Engineer: The target is an Hpt domain-containing protein from Phyllobacteriaceae.

Target sequence: MTQMNDSRTDLIDGRHLDRQTMGDPRLAAELLGMFVVQLDAALRELADAGPQRRIAIAHALKGTARSLGIPAVADCAVALESPLADRTIVDRLSRITALLREEVGRRESHPG

Starting antibody Fv: VH: QVQLQQSGPELVRPGVSVKISCKGSGYTLTNALSHWVKQSHAESLEWIGVILPRSGKTNYNQKFKDKATMTVDISSSTAYLELARLTSEDSAIYYCARHYFPDVFRLYWGQGTLVTVSS VL: DIVMTQTPKFLLVSAGDKVTITCKASQSAGLLVTWYQQKPGQSPKLLIYYMDIRFAGVPDRFTGSGYGTDFTFTISTVQAEDLAVYFCQQTYDPVLTFGGGTKVEIK

A model of the two together, with the target as the first chain:
Amino acid sequence: MTQMNDSRTDLIDGRHLDRQTMGDPRLAAELLGMFVVQLDAALRELADAGPQRRIAIAHALKGTARSLGIPAVADCAVALESPLADRTIVDRLSRITALLREEVGRRESHPG
Amino acid sequence: QVQLQQSGPELVRPGVSVKISCKGSGYTLTNALSHWVKQSHAESLEWIGVILPRSGKTNYNQKFKDKATMTVDISSSTAYLELARLTSEDSAIYYCARHYFPDVFRLYWGQGTLVTVSS
Amino acid sequence: DIVMTQTPKFLLVSAGDKVTITCKASQSAGLLVTWYQQKPGQSPKLLIYYMDIRFAGVPDRFTGSGYGTDFTFTISTVQAEDLAVYFCQQTYDPVLTFGGGTKVEIK
Repeated sequence: MTQMNDSRTDLIDGRHLDRQTMGDPRLAAELLGMFVVQLDAALRELADAGPQRRIAIAHALKGTARSLGIPAVADCAVALESPLADRTIVDRLSRITALLREEVGRRESHPG
Repeated sequence: QVQLQQSGPELVRPGVSVKISCKGSGYTLTNALSHWVKQSHAESLEWIGVILPRSGKTNYNQKFKDKATMTVDISSSTAYLELARLTSEDSAIYYCARHYFPDVFRLYWGQGTLVTVSS
Repeated sequence: DIVMTQTPKFLLVSAGDKVTITCKASQSAGLLVTWYQQKPGQSPKLLIYYMDIRFAGVPDRFTGSGYGTDFTFTISTVQAEDLAVYFCQQTYDPVLTFGGGTKVEIK
């Protein structure tokens, strides 16, 4: 039985994000917040997307997730590129987005 | 549409300094990371450093730490590279490049600025 | 610093050939390798970032692969317009470094 660890430190690769933002915690919080907005928009579009549009959305999400150090989203994006993709992957992405939104809120409340 | 316009070519004597500008349009500078790259010849790209305009924080390639100074003017969306105590080794094309948010992963390049140091 | 050793330095090929360029990193760069194309007289253009993700508008014939210290860039069916110098770059280390470049010419 595989159970996802609920630790927030597993969601974001903090060393990678720190490198990408030159150690600026406000910039990190802003980038993560922008990504949450992107994810919310992507989730709405994925509800009705055909396969070609789904793959394009997934490709964009994969690039951003890897660049920010969010492997769980990148993994969902890889799975969404598959012709075998189904609703369970979108549901998982939705749950990850909610966790990421909480982490953004913590960073905005406790910068540094 | 993002465009980066660099200042024109410089022909200078050894020992002087030059300041290269890179003006952006289409995005605000506060939502970018600004990089500078030296190209001495077609197969030689060297990263000089990066500046975060919001804070002024810089990270330099150690090779250029005593040669180059990066600054920004946020109000004009312009990044600057100053090169000090020029020698013939500094003759090169200098590029600015920017990552713009939310497209943090798209790198946009300026057209390059040729610096020629006459010996 | 992470040294990027790019090979070969020069390729002369025919249209339709497969081009393969490699970069070896002196220490792990994970997946954080970017590939650029620089045509004569032009600025570098982003082709592939984060090892295997094509930038928007980049044709399918350009692909990247690799992990850790060994990275490969491929043009599956080279075309006359692909005449350029190609560079790898690692973005894992705070001090970014480029490979030495590969000049691709079409005969």

Analyst: All structures and outcomes here are computed predictions, with no experimental measurement behind them.

Engineer: Numbering each chain sequentially, what does light p.Leu32Tyr in CDR-L1 do?

Analyst: Computed binding goes up sharply. Tyrosine rests against target His16, as leucine does, while the heavy chain gains packing on target Met22, Leu27 and Met34. The larger ring may seat the whole antibody better. This mutant becomes the incumbent.

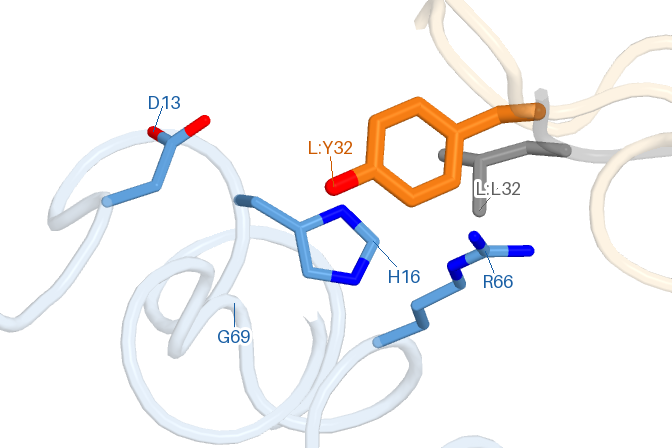
Light p.Leu32Tyr near target His16 and Arg66, with the old side chain gray, the new one orange and target residues blue. Here and below, any dashes link polar atoms that lie close in one sampled model; only those that persist from model to model count as bonds in the text.

Engineer: What about heavy p.Leu33Met in CDR-H1 with light p.Ile53Tyr in CDR-L2?

Analyst: The pair is expected to hurt. Methionine keeps target Met22 and adds Thr21; tyrosine keeps target Lys62 and Arg66 and hydrogen-bonds to His59. Contacts with target Asp24 and Met34 disappear elsewhere, so the local gains may cost fit overall.

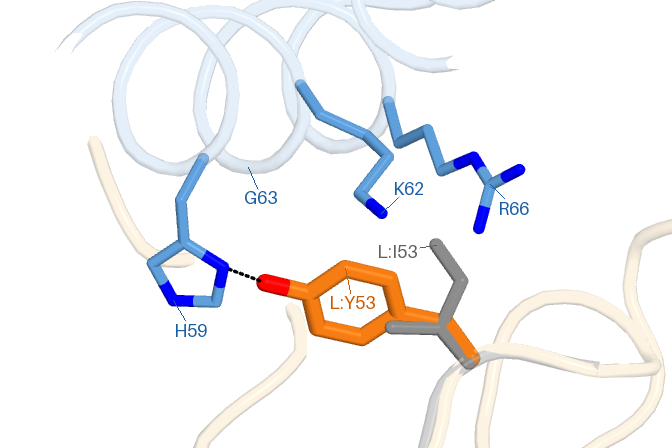
Light p.Ile53Tyr near target His59, Lys62 and Arg66, with the old binder overlaid on the new pose.

Engineer: And light p.Leu31Gln with light p.Tyr50Gly?

Analyst: Computed binding goes down. Glutamine adds a hydrogen bond to target Arg66. Glycine keeps position 50's backbone bond to that arginine, but loses tyrosine's packing on target Arg66 and Ser67 and its hydrogen bond to Gln20. The missing ring is a plausible cause, though not an isolated one.

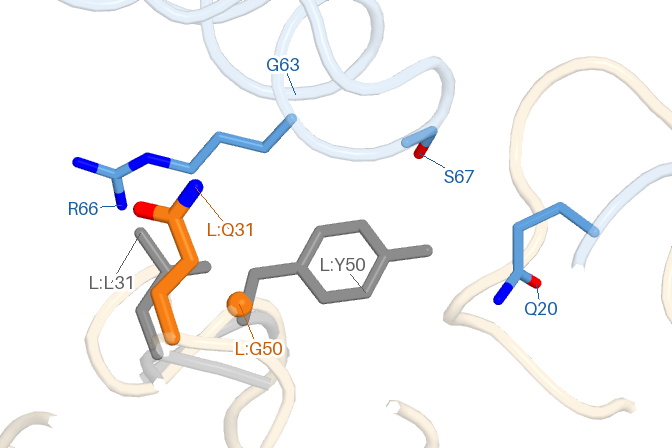
Light p.Tyr50Gly and p.Leu31Gln beside target Gln20, Arg66 and Ser67.

Engineer: Suppose heavy p.Pro102Glu in CDR-H3 accompanies light p.Leu31Trp.

Analyst: They are predicted to be tolerated, with about the same result. Glutamate only grazes target Met34, where proline packs, and tryptophan takes over leucine's contact with target Arg66. The extra bulk finds no new partner, and the incumbent stays.

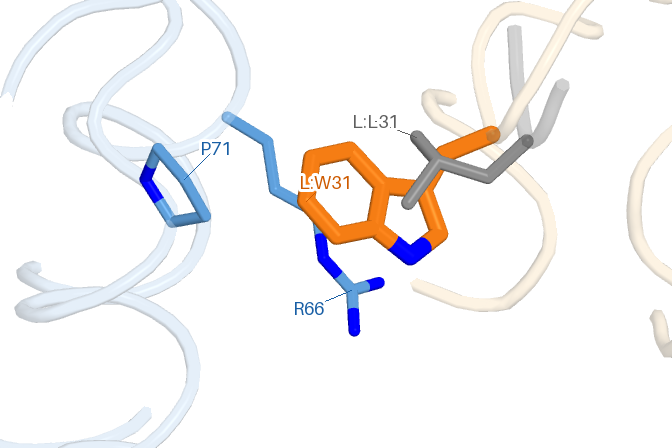
Light p.Leu31Trp near target Arg66 and Pro71.

Engineer: How does heavy p.Arg54His in CDR-H2 fare with light p.Ile53Phe?

Analyst: This mutant is predicted to be damaging. Histidine lies against target Arg26, giving up arginine's salt bridge to target Glu30 and packing on Leu27. Phenylalanine trades target Arg66 for His59 and Gly63, keeping Lys62, and the antibody shifts position. The lost charge pairing may matter, but either substitution could contribute.

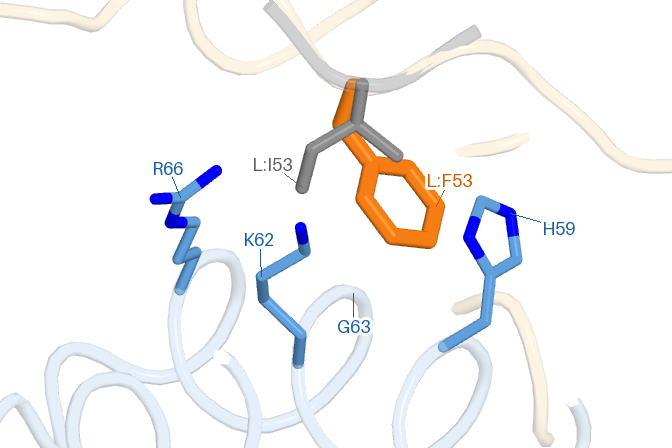
Light p.Ile53Phe among target His59, Lys62, Gly63 and Arg66.

Engineer: What follows from heavy p.Leu33Lys plus heavy p.Asp103Asn?

Analyst: Together they are expected to help. Lysine retains leucine's packing on target Met22 and adds a hydrogen bond to the backbone of target Gln20, a job suited to its long stem and amino tip. Asparagine brushes target Thr64, whereas aspartate has no stable partner. Heavy Arg54 also gains a salt bridge to target Asp24. Both substitutions enter the incumbent, their credit inseparable.

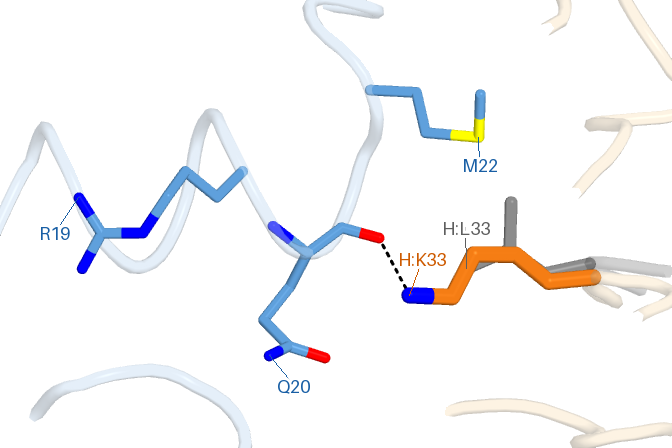
Heavy p.Leu33Lys beside target Arg19, Gln20 and Met22.

Engineer: Take heavy p.Phe101Leu with light p.Tyr32Phe.

Analyst: Down goes computed binding. Heavy Phe101 packs against target Gln20, Leu27 and Leu31, while the smaller leucine just skims Met34. Light Phe32 keeps target His16 but lacks the hydrogen bond that the incumbent's tyrosine makes to the backbone of target Arg66. Either loss could be responsible.

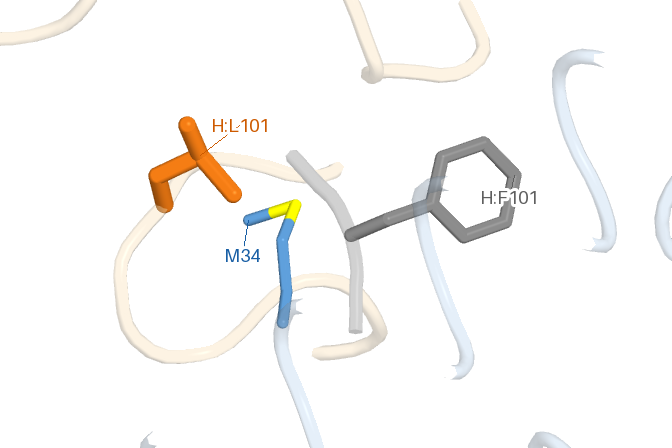
Heavy p.Phe101Leu near target Met34, with the old binder overlaid on the new pose.

Engineer: What of heavy p.Arg54Met and light p.Leu31Phe?

Analyst: They are expected to hurt. Uncharged methionine holds no lasting target contact, forfeiting salt bridges to Asp24 and Glu30 and packing on Leu27. Phenylalanine simply preserves leucine's contact with target Arg66. As with histidine, this suggests that the acidic patch prefers a positive partner.

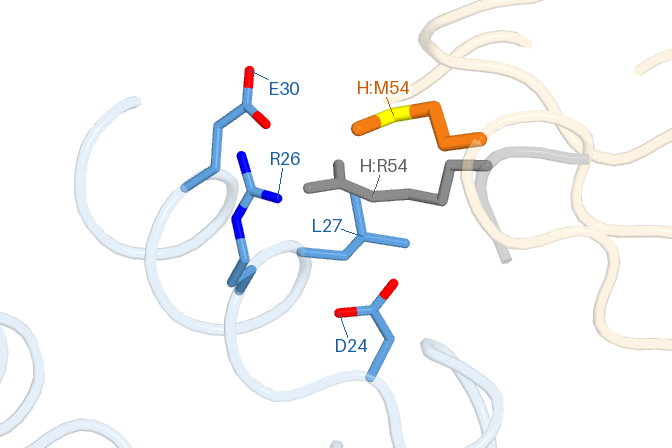
Heavy p.Arg54Met near target Asp24, Leu27 and Glu30.

Engineer: Consider heavy p.Val104Ser with light p.Pro94Asp in CDR-L3.

Analyst: The combination is predicted to be advantageous. Valine has no stable target contact in the incumbent, whereas serine makes a backbone hydrogen bond to target Thr64. Aspartate replaces proline's packing on target Arg19 with a salt bridge, matching its charge. Heavy Asn103 also gains packing on target Gln38 and a backbone bond to Thr64. Both substitutions carry forward, and neither can claim the gain alone.

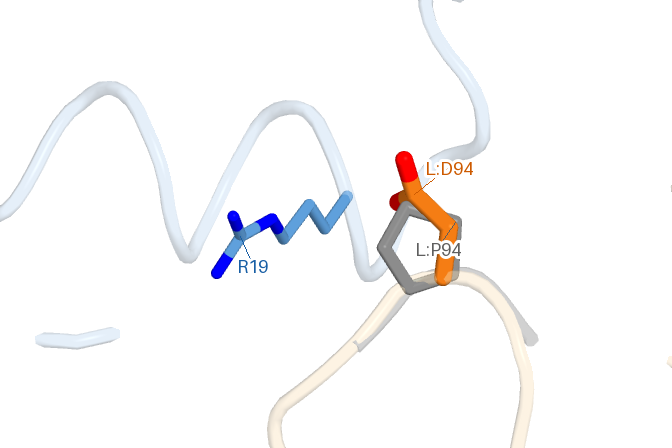
Light p.Pro94Asp beside target Arg19.

Engineer: And light p.Asp52Glu with light p.Ile53Ser?

Analyst: Computed binding drops. Glutamate keeps aspartate's salt bridge to target Arg66. Serine hydrogen-bonds to the same arginine but abandons isoleucine's packing on target His59 and Lys62. Light Tyr50 loses its backbone bond to target Arg66, and heavy Asn103 loses both its contacts. The new polar bond apparently cannot compensate.

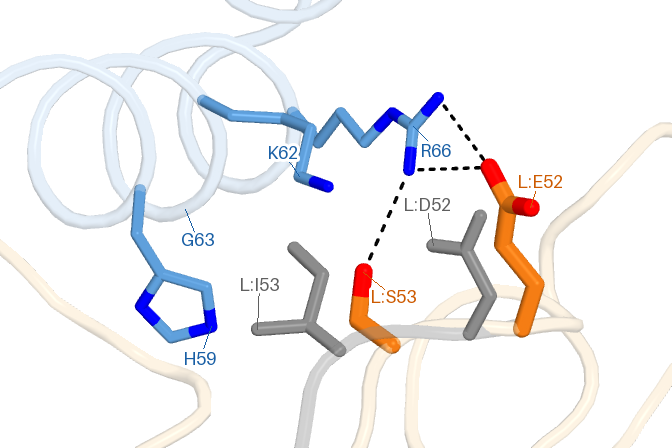
Light p.Ile53Ser and p.Asp52Glu near target His59, Lys62 and Arg66.

Engineer: What does heavy p.Leu52Trp in CDR-H2 do alone?

Analyst: It is predicted to be severely damaging. Tryptophan keeps leucine's partners, target Met22 and Leu27, and adds Gln20 and Thr21. But heavy Lys33 loses target Met22, heavy Arg54 its bridge to target Asp24, and heavy Phe101 target Leu27. The bulky ring seems to crowd its neighbors out.

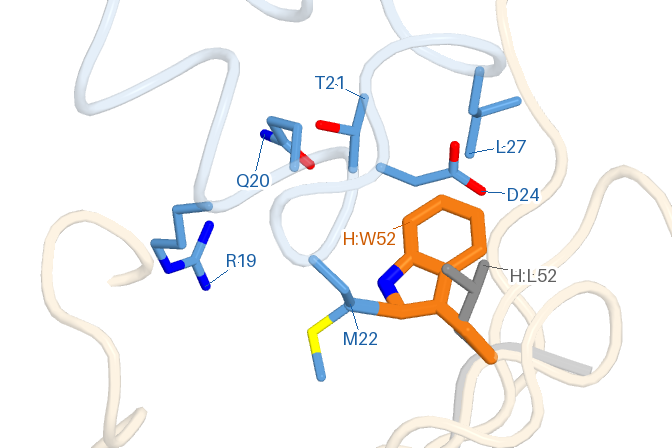
Heavy p.Leu52Trp among target Gln20, Thr21, Met22 and Leu27.

Engineer: How about heavy p.Leu52Phe with heavy p.Ser104Arg?

Analyst: Computed binding goes down steeply. Phenylalanine packs on target Met22 and Leu27 like leucine, yet heavy Lys33 again loses Met22. Arginine finds no steady partner, and serine's backbone bond to target Thr64 is gone. Both sites may be short of room.

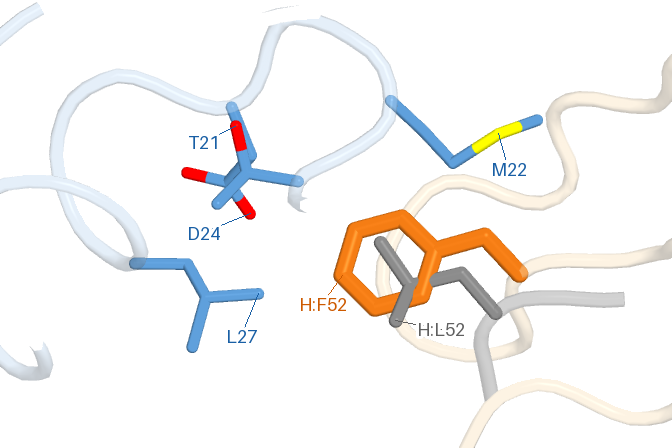
Heavy p.Leu52Phe beside target Met22 and Leu27.

Engineer: And light p.Tyr32Glu with light p.Ile53Ser?

Analyst: Expect these to hurt. Glutamate hydrogen-bonds to target His16 and forms a salt bridge with Arg19, but loses tyrosine's His16 packing and its bond to the target Arg66 backbone. Serine again trades target His59 and Lys62 for a bond to Arg66. Heavy Lys33 also loses a hydrogen bond to target Gln20. Polar contacts seem a poor exchange for this packing.

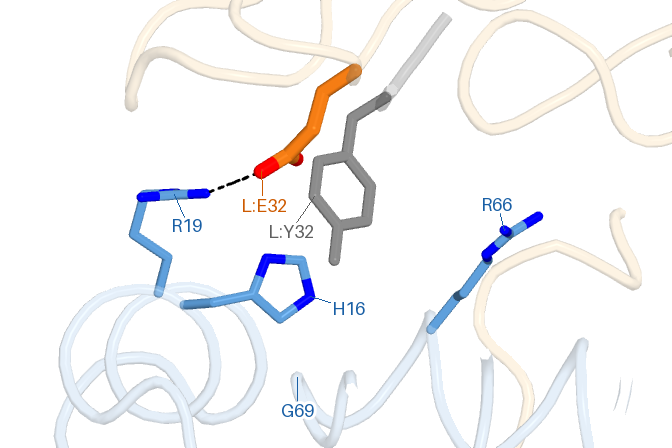
Light p.Tyr32Glu near target His16, Arg19 and Arg66.

Engineer: What happens with heavy p.Asn103Ala?

Analyst: It is predicted to be tolerated, leaving things essentially level. Alanine loses packing on target Gln38 but keeps the backbone bond to Thr64, so the amide side chain appears dispensable. The incumbent retains asparagine.

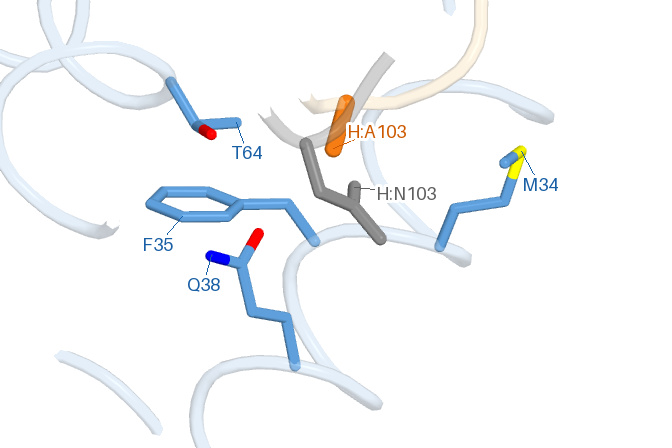
Heavy p.Asn103Ala near target Gln38 and Thr64.

Engineer: And heavy p.Leu52Phe by itself?

Analyst: Computed binding goes down. The ring adds target Thr21 to Met22 and Leu27, but heavy Lys33 and Val50 both lose target Met22, and heavy Asn103 loses its bond to target Thr64. Crowding again fits. The steeper fall alongside heavy p.Ser104Arg suggests that arginine does harm of its own.

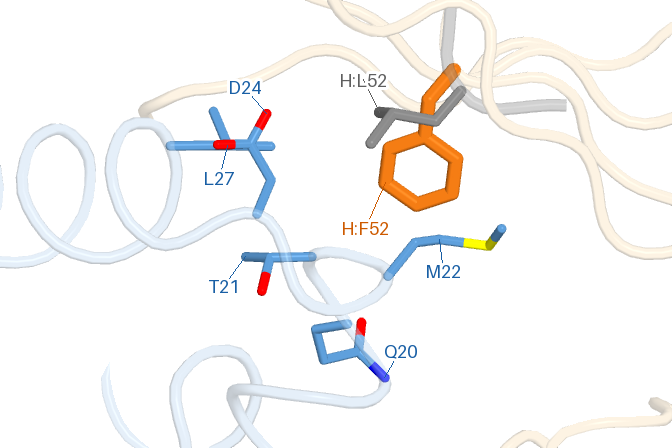
Heavy p.Leu52Phe beside target Thr21, Met22 and Leu27.

Engineer: Which design comes out best overall?

Analyst: The incumbent with heavy p.Leu33Lys, p.Asp103Asn and p.Val104Ser, and light p.Leu32Tyr and p.Pro94Asp. Its predicted binding is far better than the start's, and its interface is confidently modelled.

Final sequence: VH: QVQLQQSGPELVRPGVSVKISCKGSGYTLTNAKSHWVKQSHAESLEWIGVILPRSGKTNYNQKFKDKATMTVDISSSTAYLELARLTSEDSAIYYCARHYFPNSFRLYWGQGTLVTVSS VL: DIVMTQTPKFLLVSAGDKVTITCKASQSAGLYVTWYQQKPGQSPKLLIYYMDIRFAGVPDRFTGSGYGTDFTFTISTVQAEDLAVYFCQQTYDDVLTFGGGTKVEIK

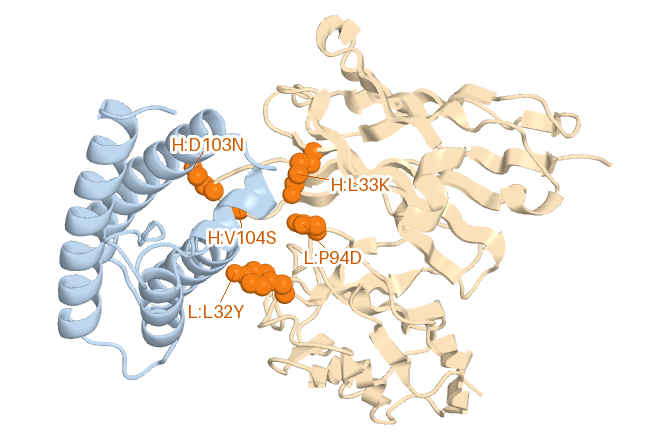
The whole final complex, with the target pale blue, the binder pale orange and side chains that differ from the start as orange spheres.

Engineer: What does this target want from a binder?

Analyst: The predictions favor moderate bulk around target Met22, shared among heavy Lys33, Val50, Leu52 and Lys57, with heavy Phe101 covering target Leu27 and Leu31. They favor complementary charges: heavy Arg54 for target Asp24 and Glu30, light Asp52 for target Arg66, and light Asp94 for target Arg19.

Tyrosines suit light 32 and 50, combining packing with hydrogen bonds around target His16 and Arg66, and isoleucine suits light 53 against target His59 and Lys62. Heavy 103 and 104 reach target Thr64 through backbone bonds, where small side chains suffice.

The clearest thing to avoid is an aromatic ring at heavy 52. On evidence from paired substitutions, the predictions also disfavor arginine at heavy 104, losing the charge at heavy 54, and stripping the rings from heavy 101 or light 32 and 50. A side chain that gains contacts at its neighbors' expense tends to lower computed binding.